A tyrosine on one of the target's strands was the landmark of this site, with the starting binder's first helix resting against its ring. The target was an outer membrane protein with a beta-barrel domain, and the binder was a 78-residue minibinder.

Target sequence: MKKLLLVSLLGTVAATTANAGSTTIQPYVGAGYTFLNNDNVDVHFLGLTGGLQFNEYVGAEVFWNKSVNDIEFDGDLEELGVRTDADVQYYGIGLTAKYPLANNFYAKGMAGYARVDLDVDATYQGYTVSASEDDSGLIIQAGAGYNFTPNLAAEVAYTHVNAFDGFNGVNAQLKYNF

Starting binder: EKIDVDNLDDPEDQEIVAEILQKLLEAAGNKDPEEAEKIRKDLEKAVEKIKKGKNGKDELKKIVRKLIIIFFFKKKKN

Here is the predicted structure of the unmutated complex.
């Protein structure tokens, strides 16, 4: 990859999670699962999130998600004897908003910028051709969360990534607030 | 053998890639016939260039990108 990775430049957000007290900014980390779909393919991701909650309502986070499923293309390729293998990842940065609801529930939103990287191999009669593609765009999430404890929460959000003319799906995360 | 389209300077590799792209175009015609026909014409020009001993790398790389969009991504609409 020869392109500058915005997530790597903001990796300091994750590093500050170890330093932050509870008085001004609350750092957090998370791990989760994302399902995205775009009419042609379904992709399942596992990923990591790191962020800072600046106050009760607003924060910023970086995220990185990597595909874990075998990505299936149109069956016509298999009939022609072409085998495909693809890996996808998306990563970026976003601003988050949280709004307390009843009890331990809260509404959650995020708007940010994500990059999607694709690596594809196509194999035919013993030859493999490899290609890479990338695109970037707006990412938006809207959903809800639940605080199990002051330090542990789960979130589920509808997710749209506006790259390659759009992916839609669902993200589920487990977050630990320091 | 693995051929990376970003390092596709060898004329023999270009011929192999062109053959694979012809097979992929058969399937692309089922998904987007109009775009597949445009790509087929571009591939014919690239093959002609390669047969003349010229470097077809850039043409083949563009075709690969277009086919990835047809098979993996949603085509953008105006």

The tyrosine was the target's Y124. Nearby, the binder's first strand paired with target T128 and S130, while its third helix lay against target L118, F164 and F167. All structures and binding outcomes here were computed, and none was checked by experiment.

Each variant was made from, and compared with, the best design so far, called the template. Edits always name binder residues, and the partners they touch belong to the target.

## Variant 1: I3R/I16M/K23G

In the binder, I3 had paired its backbone with target T128 and S130, while I16 lay against Y127 and K23 against Y124. Computed binding went down. No reliable pose emerged, so the new contacts were unknown. Losing a strand-favoring isoleucine and placing glycine in a helix were both plausible costs.

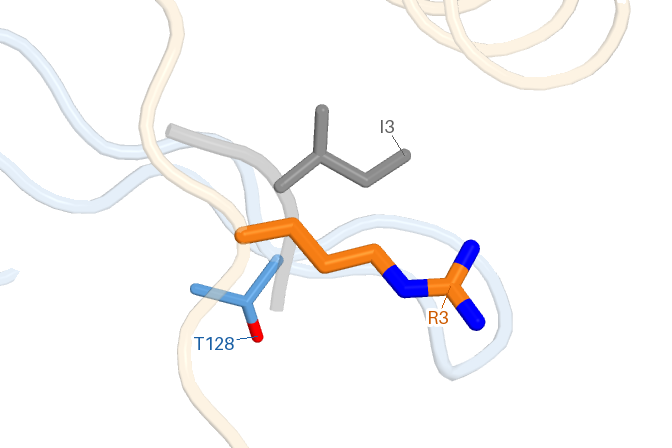
I3R near target T128, with the variant laid onto the earlier pose; close-ups show old side chains in gray, new ones in orange and target residues in blue. The close-ups each come from a single predicted structure, whose polar contacts are dashed; some don't hold up in repeat predictions, and the text doesn't count them.

## Variant 2: D4H/L24Y/K76W

D4 had only grazed target S130, L24 had rested on L77 and V82, and K76 on D165. The prediction was essentially unchanged, and the template stayed. H4 met S130, W76 met F164, and Y24 added packing with A122 and a hydrogen bond to T84. Losses elsewhere, including binder F71 against target F73, may have offset these gains.

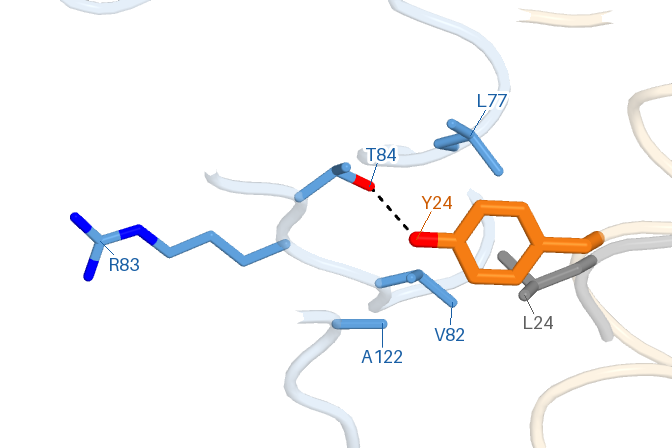
L24Y with target L77, V82, R83, T84 and A122.

## Variant 3: E1Q/I20L

E1 had touched target Y127 and made backbone hydrogen bonds with G126 and T128, while I20 had leaned on Y124. The variant was predicted to bind more tightly and became the template. Q1 gave up the G126 bond but made one to Y127. L20 reached V82, A122 and V129 as well as Y124. Leucine branches farther from the backbone than isoleucine and probably fitted this hydrophobic patch better, though either edit could have contributed.

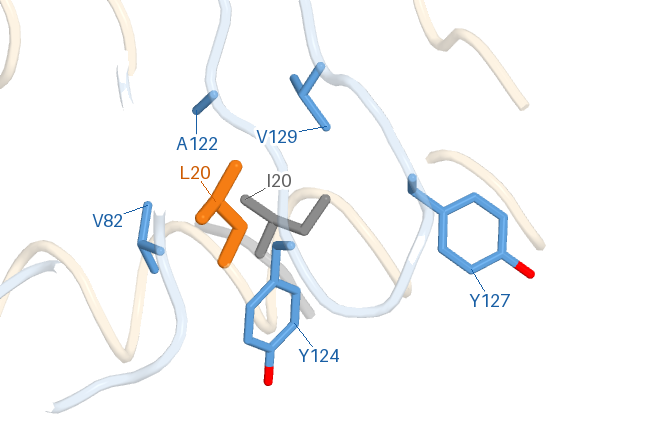
I20L with target V82, A122, Y124, Y127 and V129.

## Variant 4: V5Y/L20W/F71K

V5 had paired with target S130 and touched A131, L20 had filled the patch beside Y124, and binder F71 had lain against target F73 and L77. Computed binding fell sharply, and the binder could not be placed with confidence. Tryptophan may have been too bulky for the patch, and lysine put a charge where a ring had met nonpolar partners. The tyrosine could also have disturbed the strand pairing.

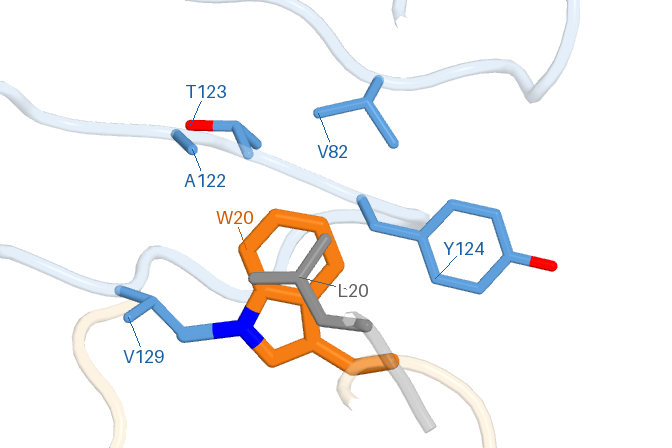
L20W with target V82, A122, T123, Y124 and V129.

## Variant 5: N30K/K75Q

N30 had hydrogen-bonded to target D76, and K75 had touched D39 and made a backbone hydrogen bond to N40. The predicted effect was neutral, so neither edit was kept. K30 formed a salt bridge with D76, whereas Q75 only skimmed the target's loops. A gain at one position may have balanced a loss at the other.

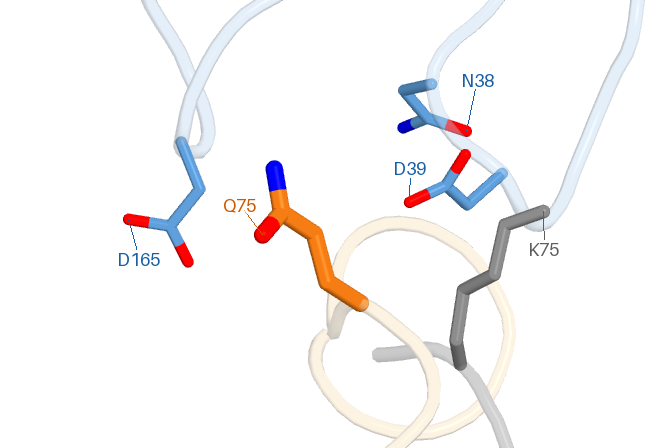
K75Q with target N38, D39 and D165, the old binder laid onto the new pose.

## Variant 6: K2H/L24F/K31R

In the template, K2 had hardly reached target T128 and S130, L24 had touched L77, and K31 had no lasting partner. This variant came out ahead in the prediction, and all three edits were carried forward.

H2 lay against T128 and hydrogen-bonded to S130. F24 spread across L77, V82, T84 and A122. R31 made a salt bridge with target D74 and a hydrogen bond to the backbone of target F73, as arginine's broad charged group can serve several partners. Each edit added contacts, so the gain could not be assigned to one.

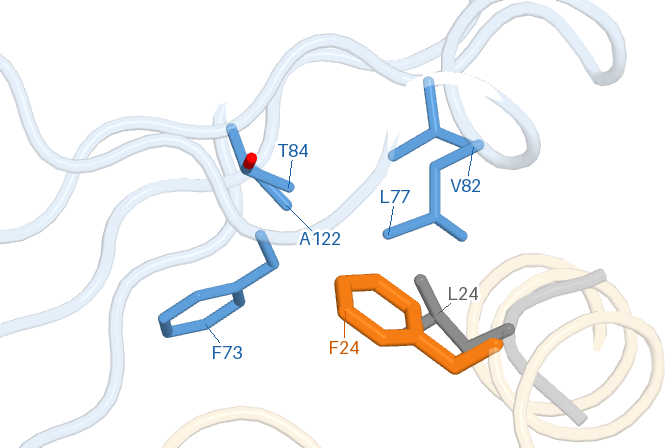
L24F with target F73, L77, V82, T84 and A122.

## Variant 7: Q1N/R65K

Q1 had touched target Y127 and paired with T128, and R65 had formed a salt bridge with E133. Computed binding held level, and the template remained. N1 and K65 kept these contacts. The likely reason was that backbone pairing does not need a long side chain, and lysine preserves the positive charge.

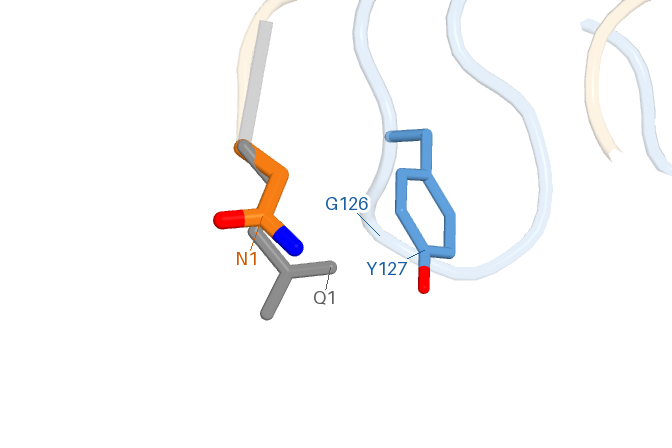
Q1N with target G126 and Y127.

## Variant 8: V17I/N30H/F71Y

V17 had rested on target V129, and N30 had hydrogen-bonded to D76. Binder F71 had lain against target F73, D74 and L77, with a backbone bond to N40. The variant was predicted to bind much more weakly. Yet the new residues kept their partners, except that Y71 lost D74; elsewhere, binder L20 lost A122. Such small changes did not explain so large a drop.

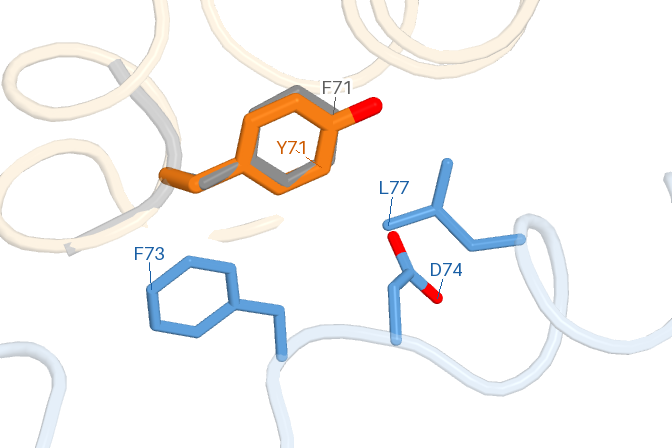
F71Y with target F73, D74 and L77.

## Variant 9: V5D/F73L/K76N

V5 had paired with target S130 and touched A131. Binder F73 had packed against N38, F164 and F167, and K76 had formed salt bridges with target D74 and D76. The predicted effect was strongly negative. D5 lost the backbone pairing, L73 kept only F164, and N76 found no stable partner. Aspartate is poor at extending strands and asparagine cannot form salt bridges, so the damage may have come from several places.

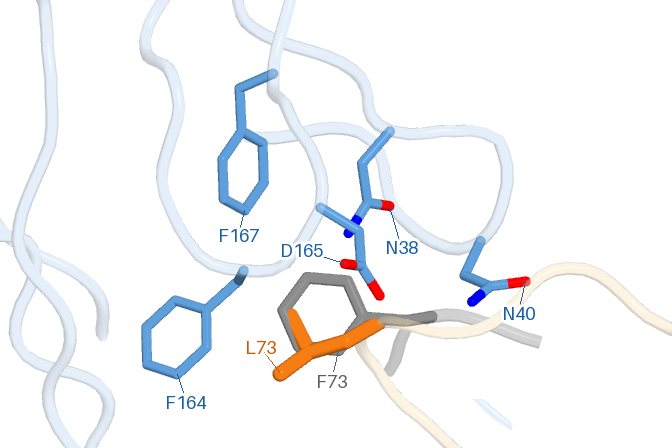
Binder edit F73L with target N38, N40, F164, D165 and F167.

## Variant 10: E19I/F73T

E19 had touched and hydrogen-bonded to target Y124, while binder F73 had lain against N38, F164 and F167. Computed binding went up, making this the new template.

I19 scarcely reached Y124, and T73 touched F164 and D165. The new contacts were largely made by other binder residues: F72 gained F164, K74 formed a salt bridge with D165, and R31 bonded to N40. A small polar residue at 73 may have let its neighbors settle against the target, although E19I could have contributed too.

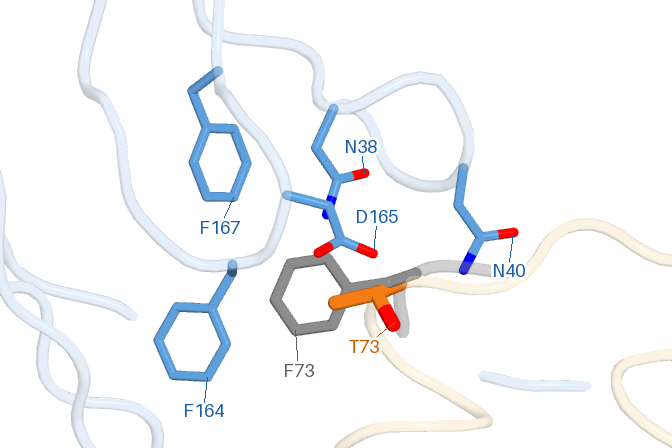
Binder edit F73T with target N38, N40, F164, D165 and F167.

## Variant 11: R65K/T73F

R65 had formed a salt bridge with target E133, and T73 had touched F164 and D165. The pair came out behind in the prediction. K65 stayed against E133 without the salt bridge. The restored ring regained N38 and F167, but binder F72 lost F164 and K74 lost its bridge to D165. Since R65K had been tolerated in variant 7, T73F was the likelier cause.

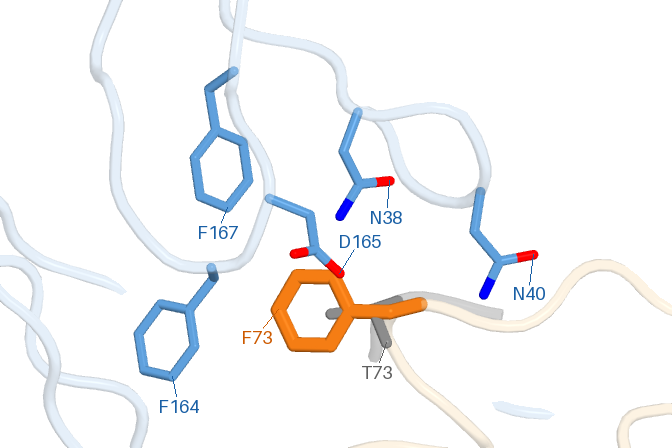
T73F with target N38, N40, F164, D165 and F167.

## Variant 12: D4N/F71Y/T73F

D4 had just brushed target S130. Binder F71 had contacted target N40, F73, D74 and L77, and T73 had met F164 and D165. Computed binding dropped steeply. N4 and Y71 kept the old contacts, while the ring at 73 again came with F72 losing F164 and K74 losing D165. F71Y had now appeared in two large declines, suggesting that its hydroxyl was unwelcome, though the contacts did not show why.

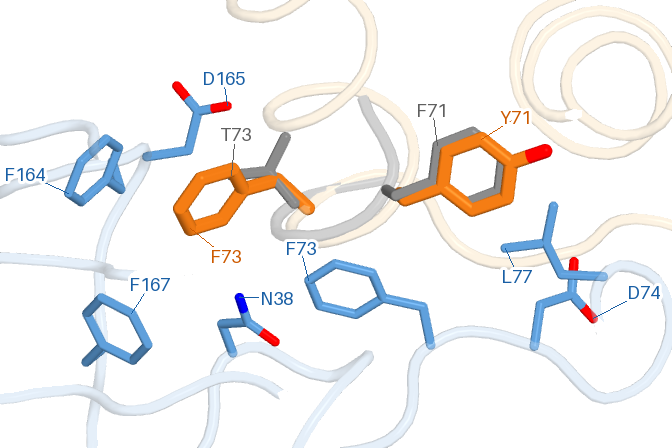
F71Y and T73F with target N38, F73, D74, L77, F164, D165 and F167.

## Variant 13: Q1N/T73F

Q1 had engaged target Y127 and T128, and T73 had rested on F164 and D165. Weaker binding was predicted. N1 preserved its contacts, while binder F73 reached N38, F164 and F167, with the same losses at F72 and K74. Q1N had also been tolerated in variant 7, so the result pointed to T73F: a ring's own contacts can apparently be worth less than those it costs its neighbors.

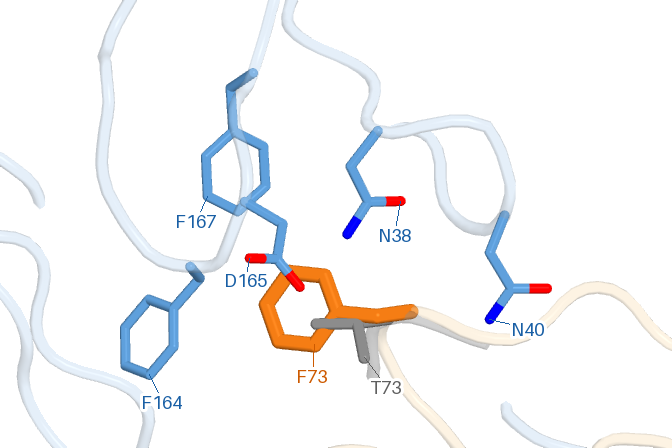
T73F with target N38, N40, F164, D165 and F167.

## Variant 14: R31G/F72L

R31 had bonded to target N40, D74 and the F73 backbone. F72 had packed among V41, V88, L118, F164 and F167, with backbone bonds to N38 and N40. The variant fell far behind in the prediction. G31 made no lasting contact, and L72 kept only V41 and F164. A polar network and a hydrophobic anchor were lost together, and either could have accounted for much of the decline.

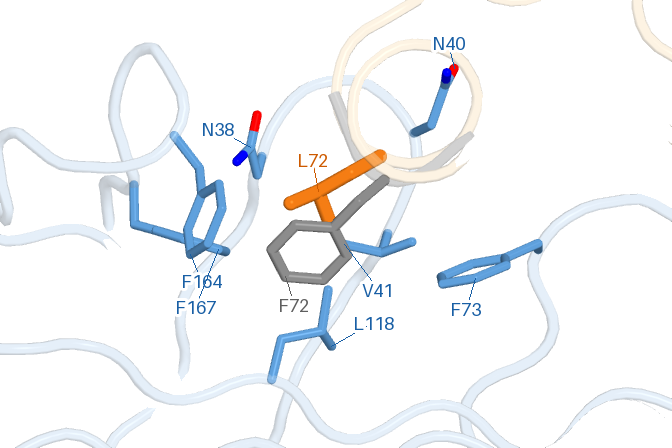
F72L with target N38, N40, V41, F73, L118, F164 and F167.

## Variant 15: V17G/R65E

V17 had packed against target V129, and R65 had paired its charge with E133. The predicted effect was large and negative. G17 lost contact with the target, and E65 put a negative charge beside E133. Binder K76 also lost its salt bridges. Repulsion, lost packing and a helix loosened by glycine were all reasonable explanations.

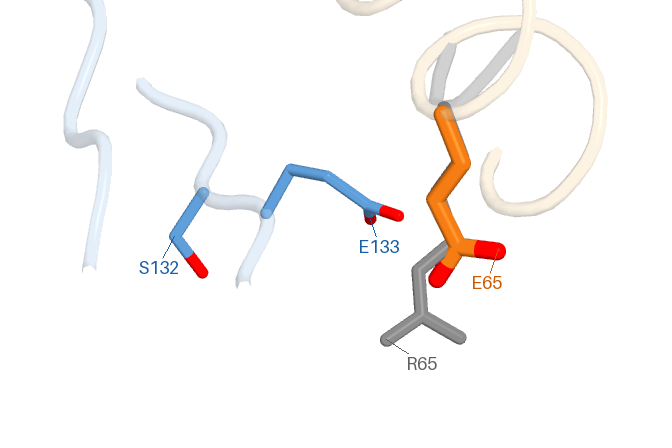
R65E with target S132 and E133.

## Variant 16: K23L/A27V/T73F

K23 had touched target V82 and Y124, A27 had touched L77, and T73 had met F164 and D165. Computed binding decreased. L23 added L80, V27 added target D74 and D76, and binder F73 lay against F164 and F167. However, binder E26 lost L80, N30 lost its bond to D76, and I68 lost L118. The larger residues may have crowded existing contacts, though T73F might have been enough to explain the result.

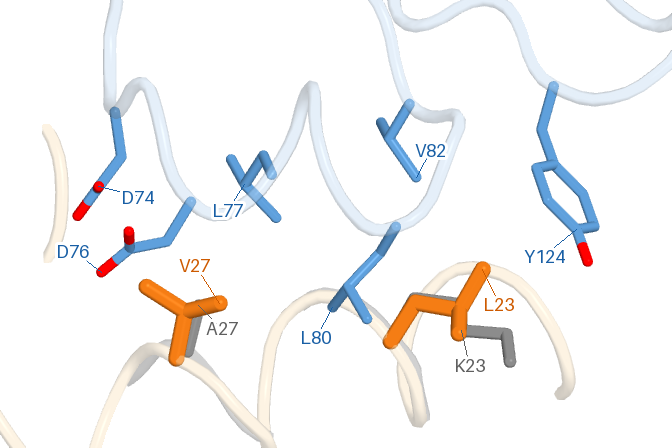
K23L and A27V with target D74, D76, L77, L80, V82 and Y124.

## Variant 17: A27V/R65K/T73F

A27 had rested on target L77, R65 had bridged to E133, and T73 had touched F164 and D165. This combination was predicted to bind more weakly. V27 added target D76, K65 kept the salt bridge, and binder F73 met N38, F164 and F167. Binder N30 again lost D76, I68 lost L118, and F72 lost F164. Valine probably crowded the N30 bond, adding to the apparent cost of the ring at 73.

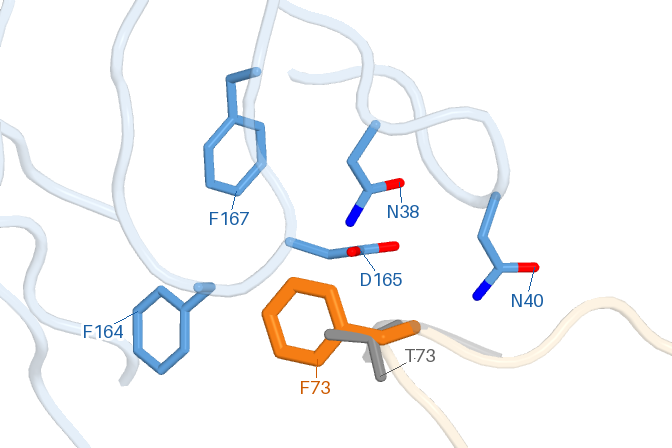
T73F with target N38, N40, F164, D165 and F167.

## The final design

Variant 10 was the best design overall, carrying E1Q/K2H/E19I/I20L/L24F/K31R/F73T. It came out far ahead of the start in the prediction, with a confidently modelled interface.

Final binder: QHIDVDNLDDPEDQEIVAILLQKFLEAAGNRDPEEAEKIRKDLEKAVEKIKKGKNGKDELKKIVRKLIIIFFTKKKKN

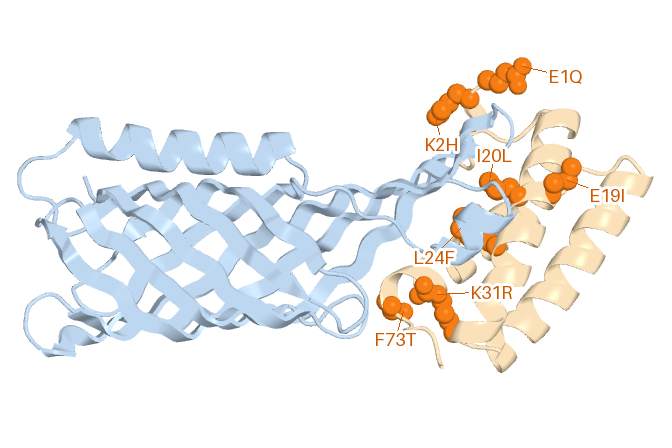
The whole final complex, with the target in pale blue, the binder in pale orange and side chains that differ from the start as orange spheres.

## What the target wanted

The predictions favored a binder strand paired with target T128 and S130, with isoleucine and valine at binder positions 3 and 5. Along the first helix, they favored nonpolar side chains: V17 against target V129, L20 beside Y124, and F24 across L77, V82, T84 and A122. Alanine at 27 appeared to leave room for N30 to reach target D76.

On the third helix, the favored arrangement had binder F71 against target F73 and L77, and F72 among V41, V88, L118, F164 and F167. At binder position 73, threonine was preferred to phenylalanine. Positive side chains suited the acidic residues around this core: binder R31 at target D74, R65 at E133, K74 at D165, and K76 at D74 and D76.

The predictions disfavored variants with glycine in the first helix, tryptophan at 20, tyrosine or lysine at 71, leucine at 72, or an acid at 5 or 65. These edits were always made alongside others, so their individual costs remained inferences.